Designing a minibinder for a Dietzia helix-turn-helix regulator

The surface this binder covers is a stretch of helices and adjoining loops, where hydrophobic side chains lie among charged and polar ones. It belongs to a helix-turn-helix transcriptional regulator from Dietzia, possibly just one domain of that protein. All structures and binding changes here are computed predictions, and none has been checked by measurement.

Target sequence: MPISDHKFSPMELREREVVRRAIGTVVARLRKAAALSQVEVAEQANMSERELRRIEKGVGGTPLDRLWPLARAINSTPEEIVLEAQKLISADPELG

Starting binder, 92 residues: MEFYSKREKLKFEFFKYYLERKIERAKEAGKSEEFIRFLEMLLRLVERKEEEQNRRNREFNRIMGEIIPDGEDGDDEEFNEIYREFRRRERQ

The two are predicted to dock like this:
């Protein structure tokens, strides 16, 4: 089944939203822990402030080419972001 | 047992293949060592999670799917090229 042609089921869309919210929450927490504003991080990560706000709210995605400069801007690693997001999802009763 | 299905195993295999190819391409393109280490950290994380073989692996793979997506509308040419390579290798 080709990934590019597959449409998400309602369940898959729900799960995607939960993942995006978890990643966004982690990004926001790490940015705040580093005492950085959204403007500062967006500039360092070469994205608009609006795009960063969408990511932090869980509306925007974090493909690798976005995640790398973002993680660098907030002085984090892919392991920290992924593992912290997994912890948030594990605590969510809507996901098993 | 059914949570760790053929689908989840295939996702781990693809994520490893994608990251290996991305690392190769990054080295050939002269990308920074910091970026290459970022990719290598992700690869090691995928390998570790695969070895754990537990219920949490479906959650992990969903997170990885947001990091290694085919693009918002399936327009990521690098992803599509690597995915086609993977599918050819799988059929051998």
């Amino acid at each position: 089944m080709p990934i590019s042609d597959h449409k998400f089921s309602p369940m898959e869309l729900r799960e995607r939203e939960v993942v995006r919210r978890a990643i966004g929450t982690v990004v926001a927490r790490l940015r705040k822990a580093a005492a950085l504003s959204q403007v500062e991080v967006a500039e360092q990560a070469n994205m608009s402030e609006r795009e960063l706000r969408r990511i932090e709210k869980g509306v925007g995605g974090t493909p690798l080419d976005r995640l790398w400069p973002l993680a660098r801007a907030i002085n984090s690693t892919p392991e920290e972001i992924v593992l912290e997001a997994q912890k948030l999802i594990s605590a969510d009763p809507e996901l098993g | 047992m059914e949570f760790y299905s053929k689908r989840e195993k295939l996702k781990f295999e693809f994520f490893k293949y994608y990251l290996e190819r991305k690392i190769e391409r990054a080295k050939e393109a002269g990308k920074s060592e910091e970026f290459i280490r970022f990719l290598e950290m992700l690869l090691r994380l995928v390998e570790r999670k695969e070895e754990e073989q537990n219920r949490r692996n479906r959650e992990f793979n969903r997170i990885m799917g947001e990091i290694i997506p085919d693009g918002e509308d399936g327009d990521d040419e690098e992803f599509n090229e690597i995915y086609r390579e993977f599918r050819r290798r799988e059929r051998q």

At the outset, the binder's second helix lies over target Leu64, Trp68 and Pro78, while its third crosses target Val19, Val82 and Ile89. All mutations are in the binder, and each mutant is compared with the working design, the best one so far.

Q: Are Pro69 to Glu and Gly71 to Glu tolerated without loss of predicted affinity?

A: No, predicted affinity is lost. Position 69, in the third helix, leaves target Pro63 for Pro2 and a hydrogen bond to the Ile3 backbone. Glu71, in a loop, gains a salt bridge to target Arg16, while binder Phe38 loses target Leu67. The new polar contacts may not repay the lost packing.

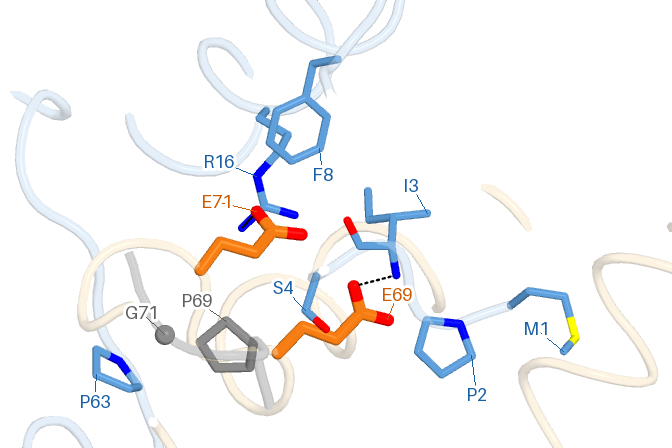
Pro69 to Glu and Gly71 to Glu near target Ile3, Arg16 and Pro63, with old side chains gray, new ones orange and target residues blue. The close-ups each come from a single predicted structure, whose polar contacts are dashed; the text counts only contacts that most of the models share.

Q: Tighter or looser binding after Phe35 to Trp and Arg62 to Lys?

A: Looser, the prediction says. In the second helix, Trp35 keeps target Trp68 and adds Leu64. In the third, Lys62 keeps the salt bridge to target Glu15 but no longer rests against it as arginine does. Either mutation could be responsible.

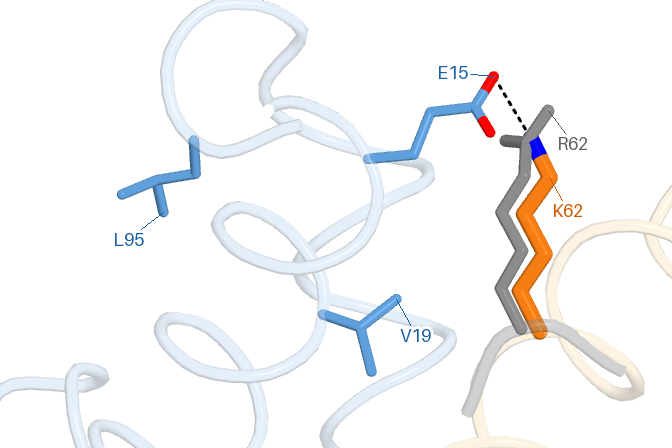
Arg62 to Lys beside target Glu15, Val19 and Leu95.

Q: Are Phe35 to Trp, Phe38 to Tyr and Glu66 to Pro likely to strengthen binding?

A: No, they are predicted to weaken it greatly, and no reliable complex emerges. In the working design, Phe38 sits among target Leu64, Leu67, Trp68 and Pro78, and Glu66 pairs with target Arg20. Proline removes that charge and may distort the third helix, though the two altered rings could also contribute.

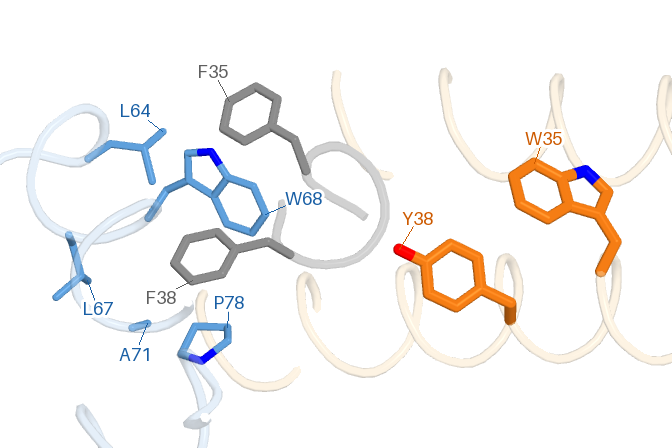
Phe38 to Tyr and Phe35 to Trp, laid onto the working design's pose near target Leu64, Trp68 and Pro78.

Q: Does predicted affinity survive Phe60 to Thr and Tyr83 to Val?

A: No, it falls steeply, leaving no trustworthy placement for the binder. Phe60 normally covers target Val82, and Tyr83, in the fourth helix, meets target Ile3. Small branched side chains plausibly cannot fill the space of these rings, and they suit helices less well.

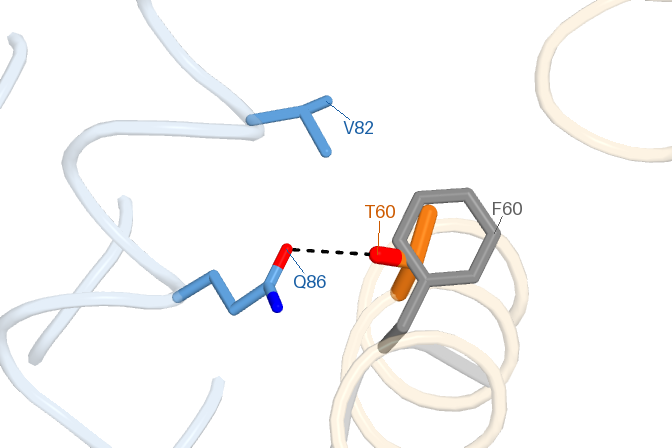
Phe60 to Thr near target Val82 and Gln86.

Q: Tighter or looser after Arg58 to Asp and Glu66 to Trp?

A: Much looser in the prediction, with the binder's position left uncertain. Both mutations remove third-helix salt bridges, Arg58's to target Glu15 and Glu66's to target Arg20. Asp58 may also repel its former partner.

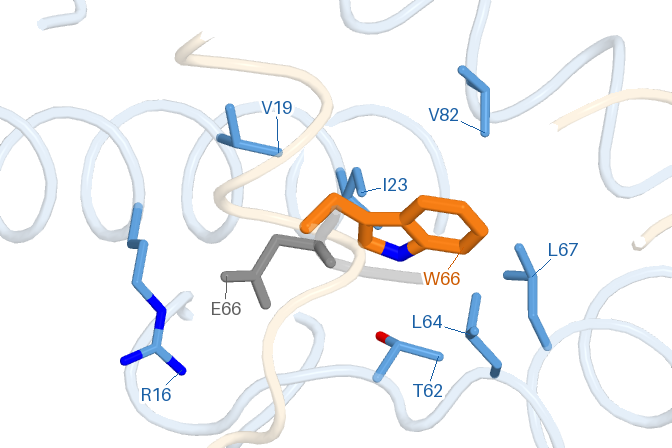
Glu66 to Trp among target Arg16, Val19 and Ile23.

Q: Are Phe38 to Tyr, Arg62 to His and Glu66 to Lys likely to strengthen binding?

A: No, a large weakening is predicted. Tyr38 gives up target Leu64 and Leu67 for Arg72 and Thr77, and His62 has a hydrogen bond to target Glu15 in place of a salt bridge. Lys66 puts positive charge beside target Arg16 and Arg20. Repulsion is a reasonable suspect, though it is not tested alone.

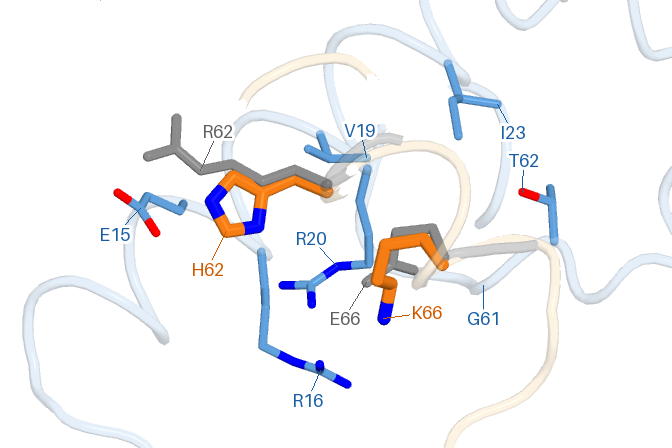
Glu66 to Lys and Arg62 to His near target Glu15, Arg16 and Arg20.

Q: Are Glu59 to Asn, Pro69 to Glu and Asp70 to Ser tolerated without loss of affinity?

A: Yes, and predicted affinity even improves, so this becomes the working design. Asn59 preserves the contact with target Ile89 and the hydrogen bond to Ser90. Glu69 now forms a salt bridge with target Arg16, and Ser70 grazes the target where aspartate has no steady partner. Glu69 also appears in the first mutant, which fares worse, so its value seems to depend on the accompanying mutations.

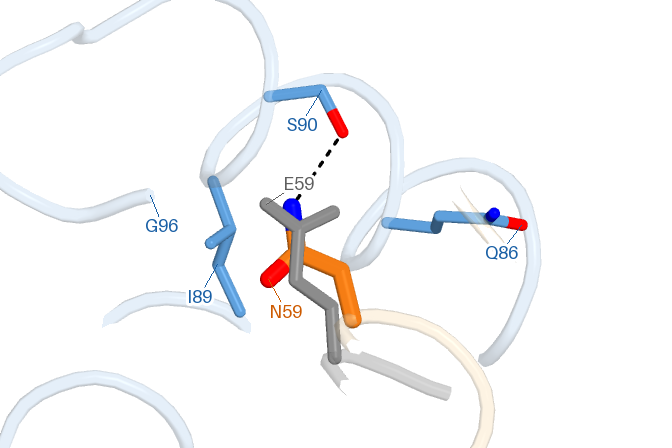
Glu59 to Asn beside target Gln86, Ile89 and Ser90.

Q: Tighter or looser after Phe38 to Met and Arg87 to Glu?

A: Tighter, as modelled, and both are carried forward. Met38 keeps target Trp68 and Pro78 and exchanges Leu67 for Leu64, while nearby binder Leu42 gains target Leu64 and Glu79. Flexible methionine may let the second helix settle differently. Position 87, in the fourth helix, has no lasting target contact either way, but an indirect effect remains possible.

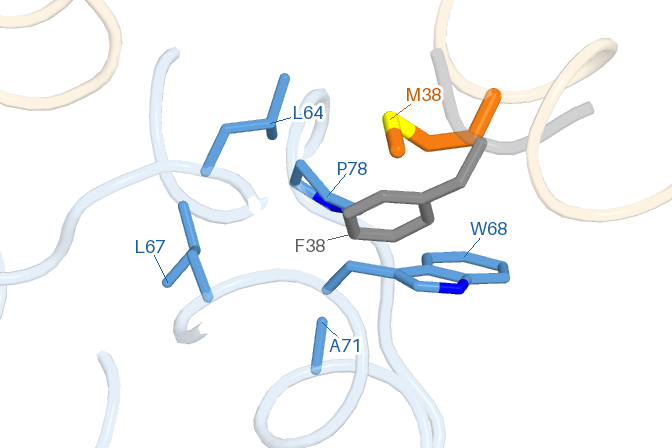
Phe38 to Met among target Leu64, Leu67, Trp68 and Pro78.

Q: Are Glu34 to Asp, Ile63 to Val and Ser70 to Tyr likely to strengthen binding?

A: No, they are predicted to be about neutral, and the working design stays. The shorter Asp34 loses the salt bridge to target Arg72. Val63 keeps target Val19, Ile23, Val82 and Ala85 but drops Gln86 and Ile89, and Tyr70 loses serine's contacts with target Ser4 and Pro63. A new salt bridge from binder Asp73 to target Arg16 may offset these losses.

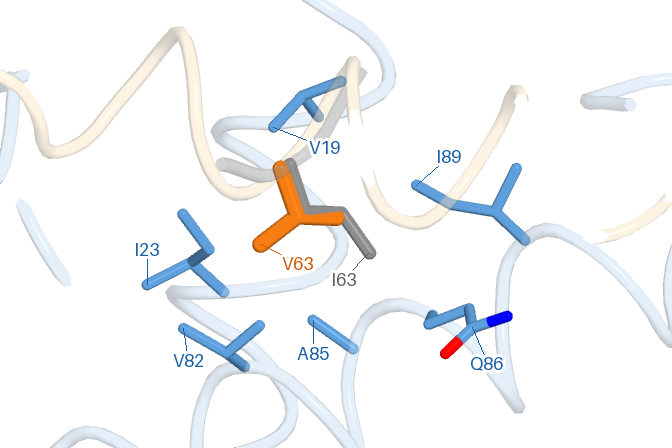
Ile63 to Val among target Val19, Val82, Ala85 and Ile89.

Q: Are Phe35 to Tyr, Met38 to Phe and Ile67 to Leu tolerated without loss of affinity?

A: Yes, and computed affinity rises, making this the working design. Tyr35 leaves target Trp68 and hydrogen-bonds to Asp65, something phenylalanine's ring cannot do. Phe38 regains target Leu67. Binder Leu67, in the third helix, keeps the backbone hydrogen bond to target Leu64 and nestles against it and Thr62. The credit belongs to the set, and position 38 apparently accepts either hydrophobic side chain.

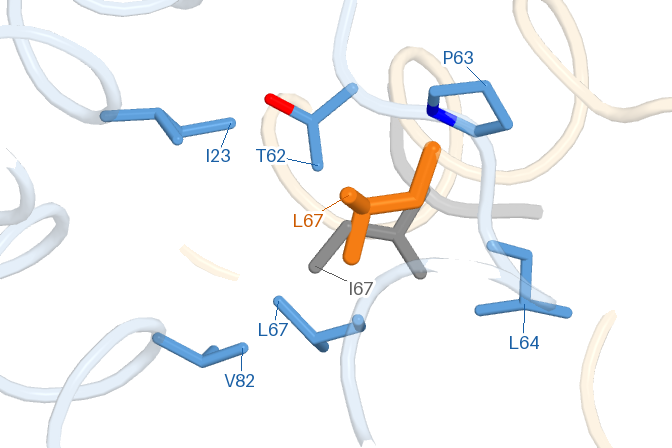
Binder Ile67 to Leu near target Thr62, Leu64 and Leu67.

Q: Tighter or looser after Leu42 to Val, Asn57 to Tyr and Asn59 to Val?

A: Looser, by prediction, and the binder shifts on the target. Val42 keeps target Leu64 and adds Pro78. However, Tyr57 loses the hydrogen bond to target Gln86, and Val59 cannot form the one to Ser90. This suggests that these two polar target residues prefer polar partners here.

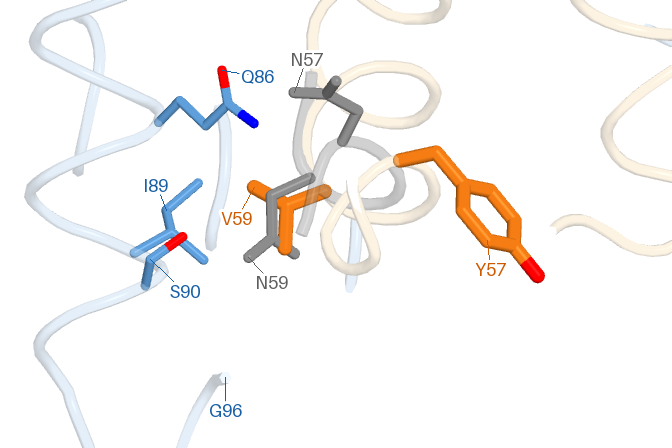
Asn59 to Val and Asn57 to Tyr near target Gln86, Ile89 and Ser90.

Q: Are Ile63 to Met and Glu69 to His likely to strengthen binding?

A: No, they probably weaken it a great deal. Met63 touches the same target residues as isoleucine. His69 keeps target Phe8 and trades Ser4 for Ile3 and His6, and binder Asn57 loses its hydrogen bond to target Gln86. These modest changes do not explain so large a predicted drop.

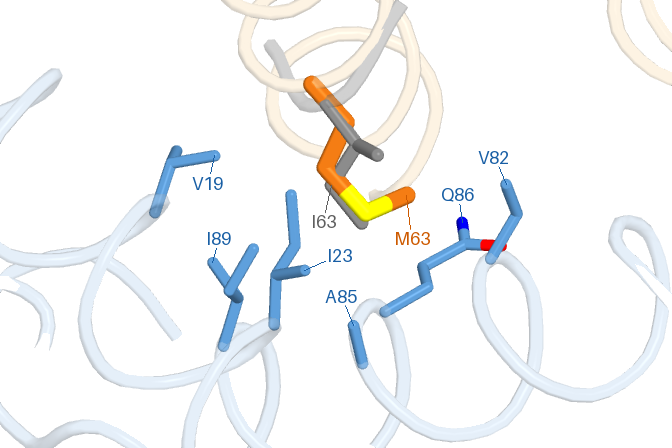
Ile63 to Met among target Val19, Val82, Gln86 and Ile89.

Q: Does predicted affinity withstand Lys22 to Trp, Met41 to Val and Arg56 to Met?

A: No, it drops sharply. In the first helix, Trp22 forfeits lysine's salt bridge to target Asp65 and its contact with Leu64, while Val41 no longer reaches target Pro78. Met56 engages target Gln86 and Ser90 more than arginine does, but this apparently cannot compensate.

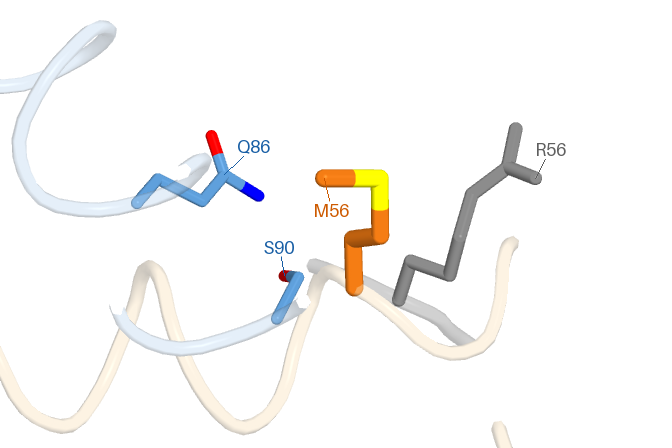
Arg56 to Met beside target Gln86 and Ser90.

Q: Tighter or looser after Asn59 to Leu, Phe60 to Gln and Glu66 to Asp?

A: Far looser is the prediction, without a dependable binding mode. Leu59 cannot hydrogen-bond to target Ser90, and Gln60 offers a polar group to target Val82. Asp66 keeps the charge but may be too short to bridge target Arg16 and Arg20, as Glu66 now does.

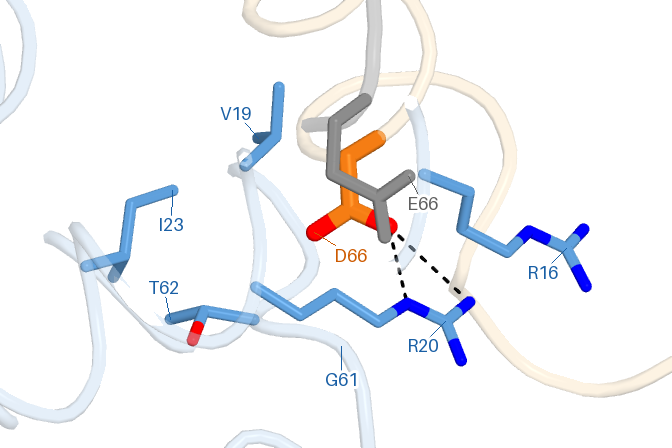
Glu66 to Asp near target Arg16, Val19 and Arg20.

Q: Are Glu34 to Arg, Leu67 to Ile and Tyr83 to Phe likely to strengthen binding?

A: No, they are expected to weaken it severely. Arg34 brings like charge near target Arg72, Phe83 loses target Ile3 and Lys7, and binder Lys22 loses its salt bridge to target Asp65. Ile67 retains its backbone hydrogen bond and is present in earlier working designs, so it seems a less likely cause.

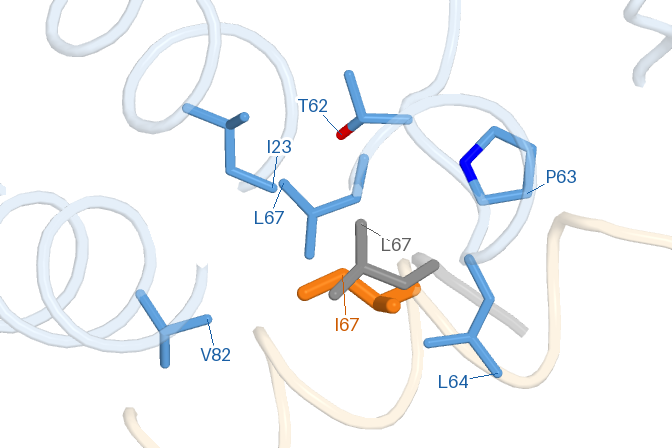
Binder Leu67 to Ile near target Thr62, Leu64 and Leu67.

Q: Are Ser70 to Tyr, Gly74 to Leu and Tyr83 to Arg tolerated without loss of affinity?

A: No, computed affinity declines. Tyr70 leaves target Gly61 for Ser4, Phe8 and Arg16. Leu74, in a loop, loses glycine's backbone hydrogen bond to target Met1, and Arg83 keeps target Ile3 but not Lys7. Tyr70 also occurs in the neutral mutant, so the other two mutations look more suspect.

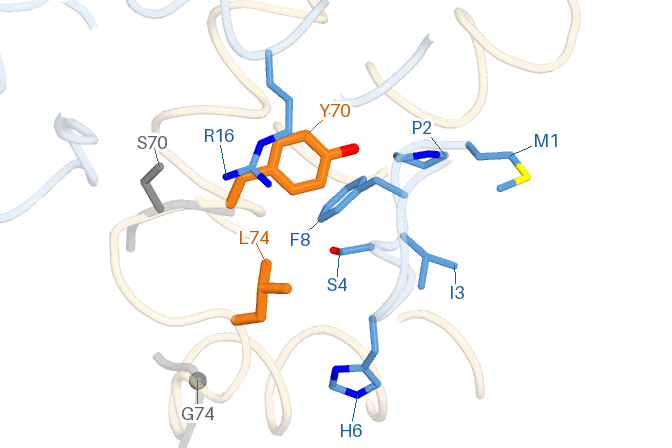
Ser70 to Tyr and Gly74 to Leu near target Met1, Ser4, Phe8 and Arg16.

Q: Tighter or looser after Tyr18 to Gln and Tyr35 to Phe?

A: Much looser, as predicted, with no credible docking. Phe35 lacks the hydroxyl that bonds to target Asp65, yet earlier designs dock with phenylalanine there. Tyr18 only brushes target Ile3, so its replacement may matter through the binder's own fold.

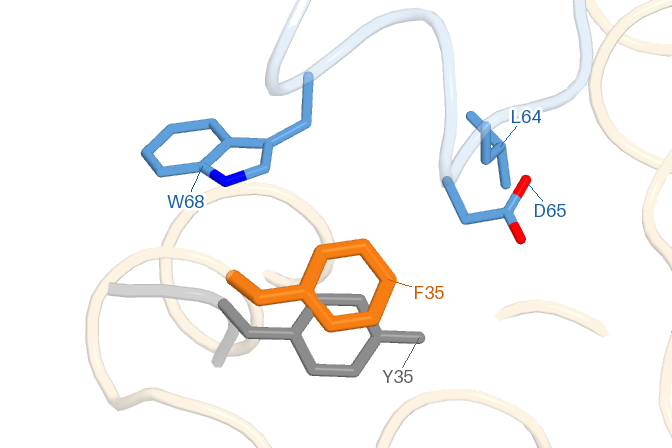
Tyr35 to Phe near target Leu64, Asp65 and Trp68.

The best design overall is the working design, which differs from the start by Phe35 to Tyr, Glu59 to Asn, Ile67 to Leu, Pro69 to Glu, Asp70 to Ser and Arg87 to Glu. It is predicted to bind far better than the start, and its interface is modelled with confidence.

Final binder: MEFYSKREKLKFEFFKYYLERKIERAKEAGKSEEYIRFLEMLLRLVERKEEEQNRRNRNFNRIMGELIESGEDGDDEEFNEIYREFERRERQ

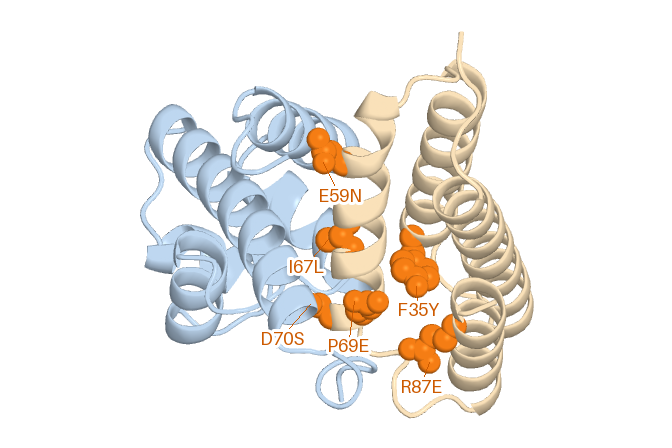
The final complex, with the target pale blue, the binder pale orange and side chains that differ from the start as orange spheres.

So what does this target want? The predictions favor a hydrophobic center: binder Phe or Met at 38 against target Trp68 and Pro78, Phe60 over target Val82, Ile or perhaps Val at 63 between target Val19 and Val82, and binder Leu67 against target Leu64.

Around that center, they favor matched polar partners. Binder Glu66 faces target Arg16 and Arg20, Lys22 and Tyr35 meet target Asp65, and Asn57 and Asn59 hydrogen-bond to target Gln86 and Ser90. Binder Gly74 and Tyr83 hold the target's N-terminal stretch.

They disfavor positive charge beside the target's arginines, hydrophobic replacements at binder position 59, and the loss of Phe60, Glu66 or Tyr83, whose every tested replacement belongs to a mutant with weaker predicted binding. Since mutations always come in groups here, each single-position preference remains an inference.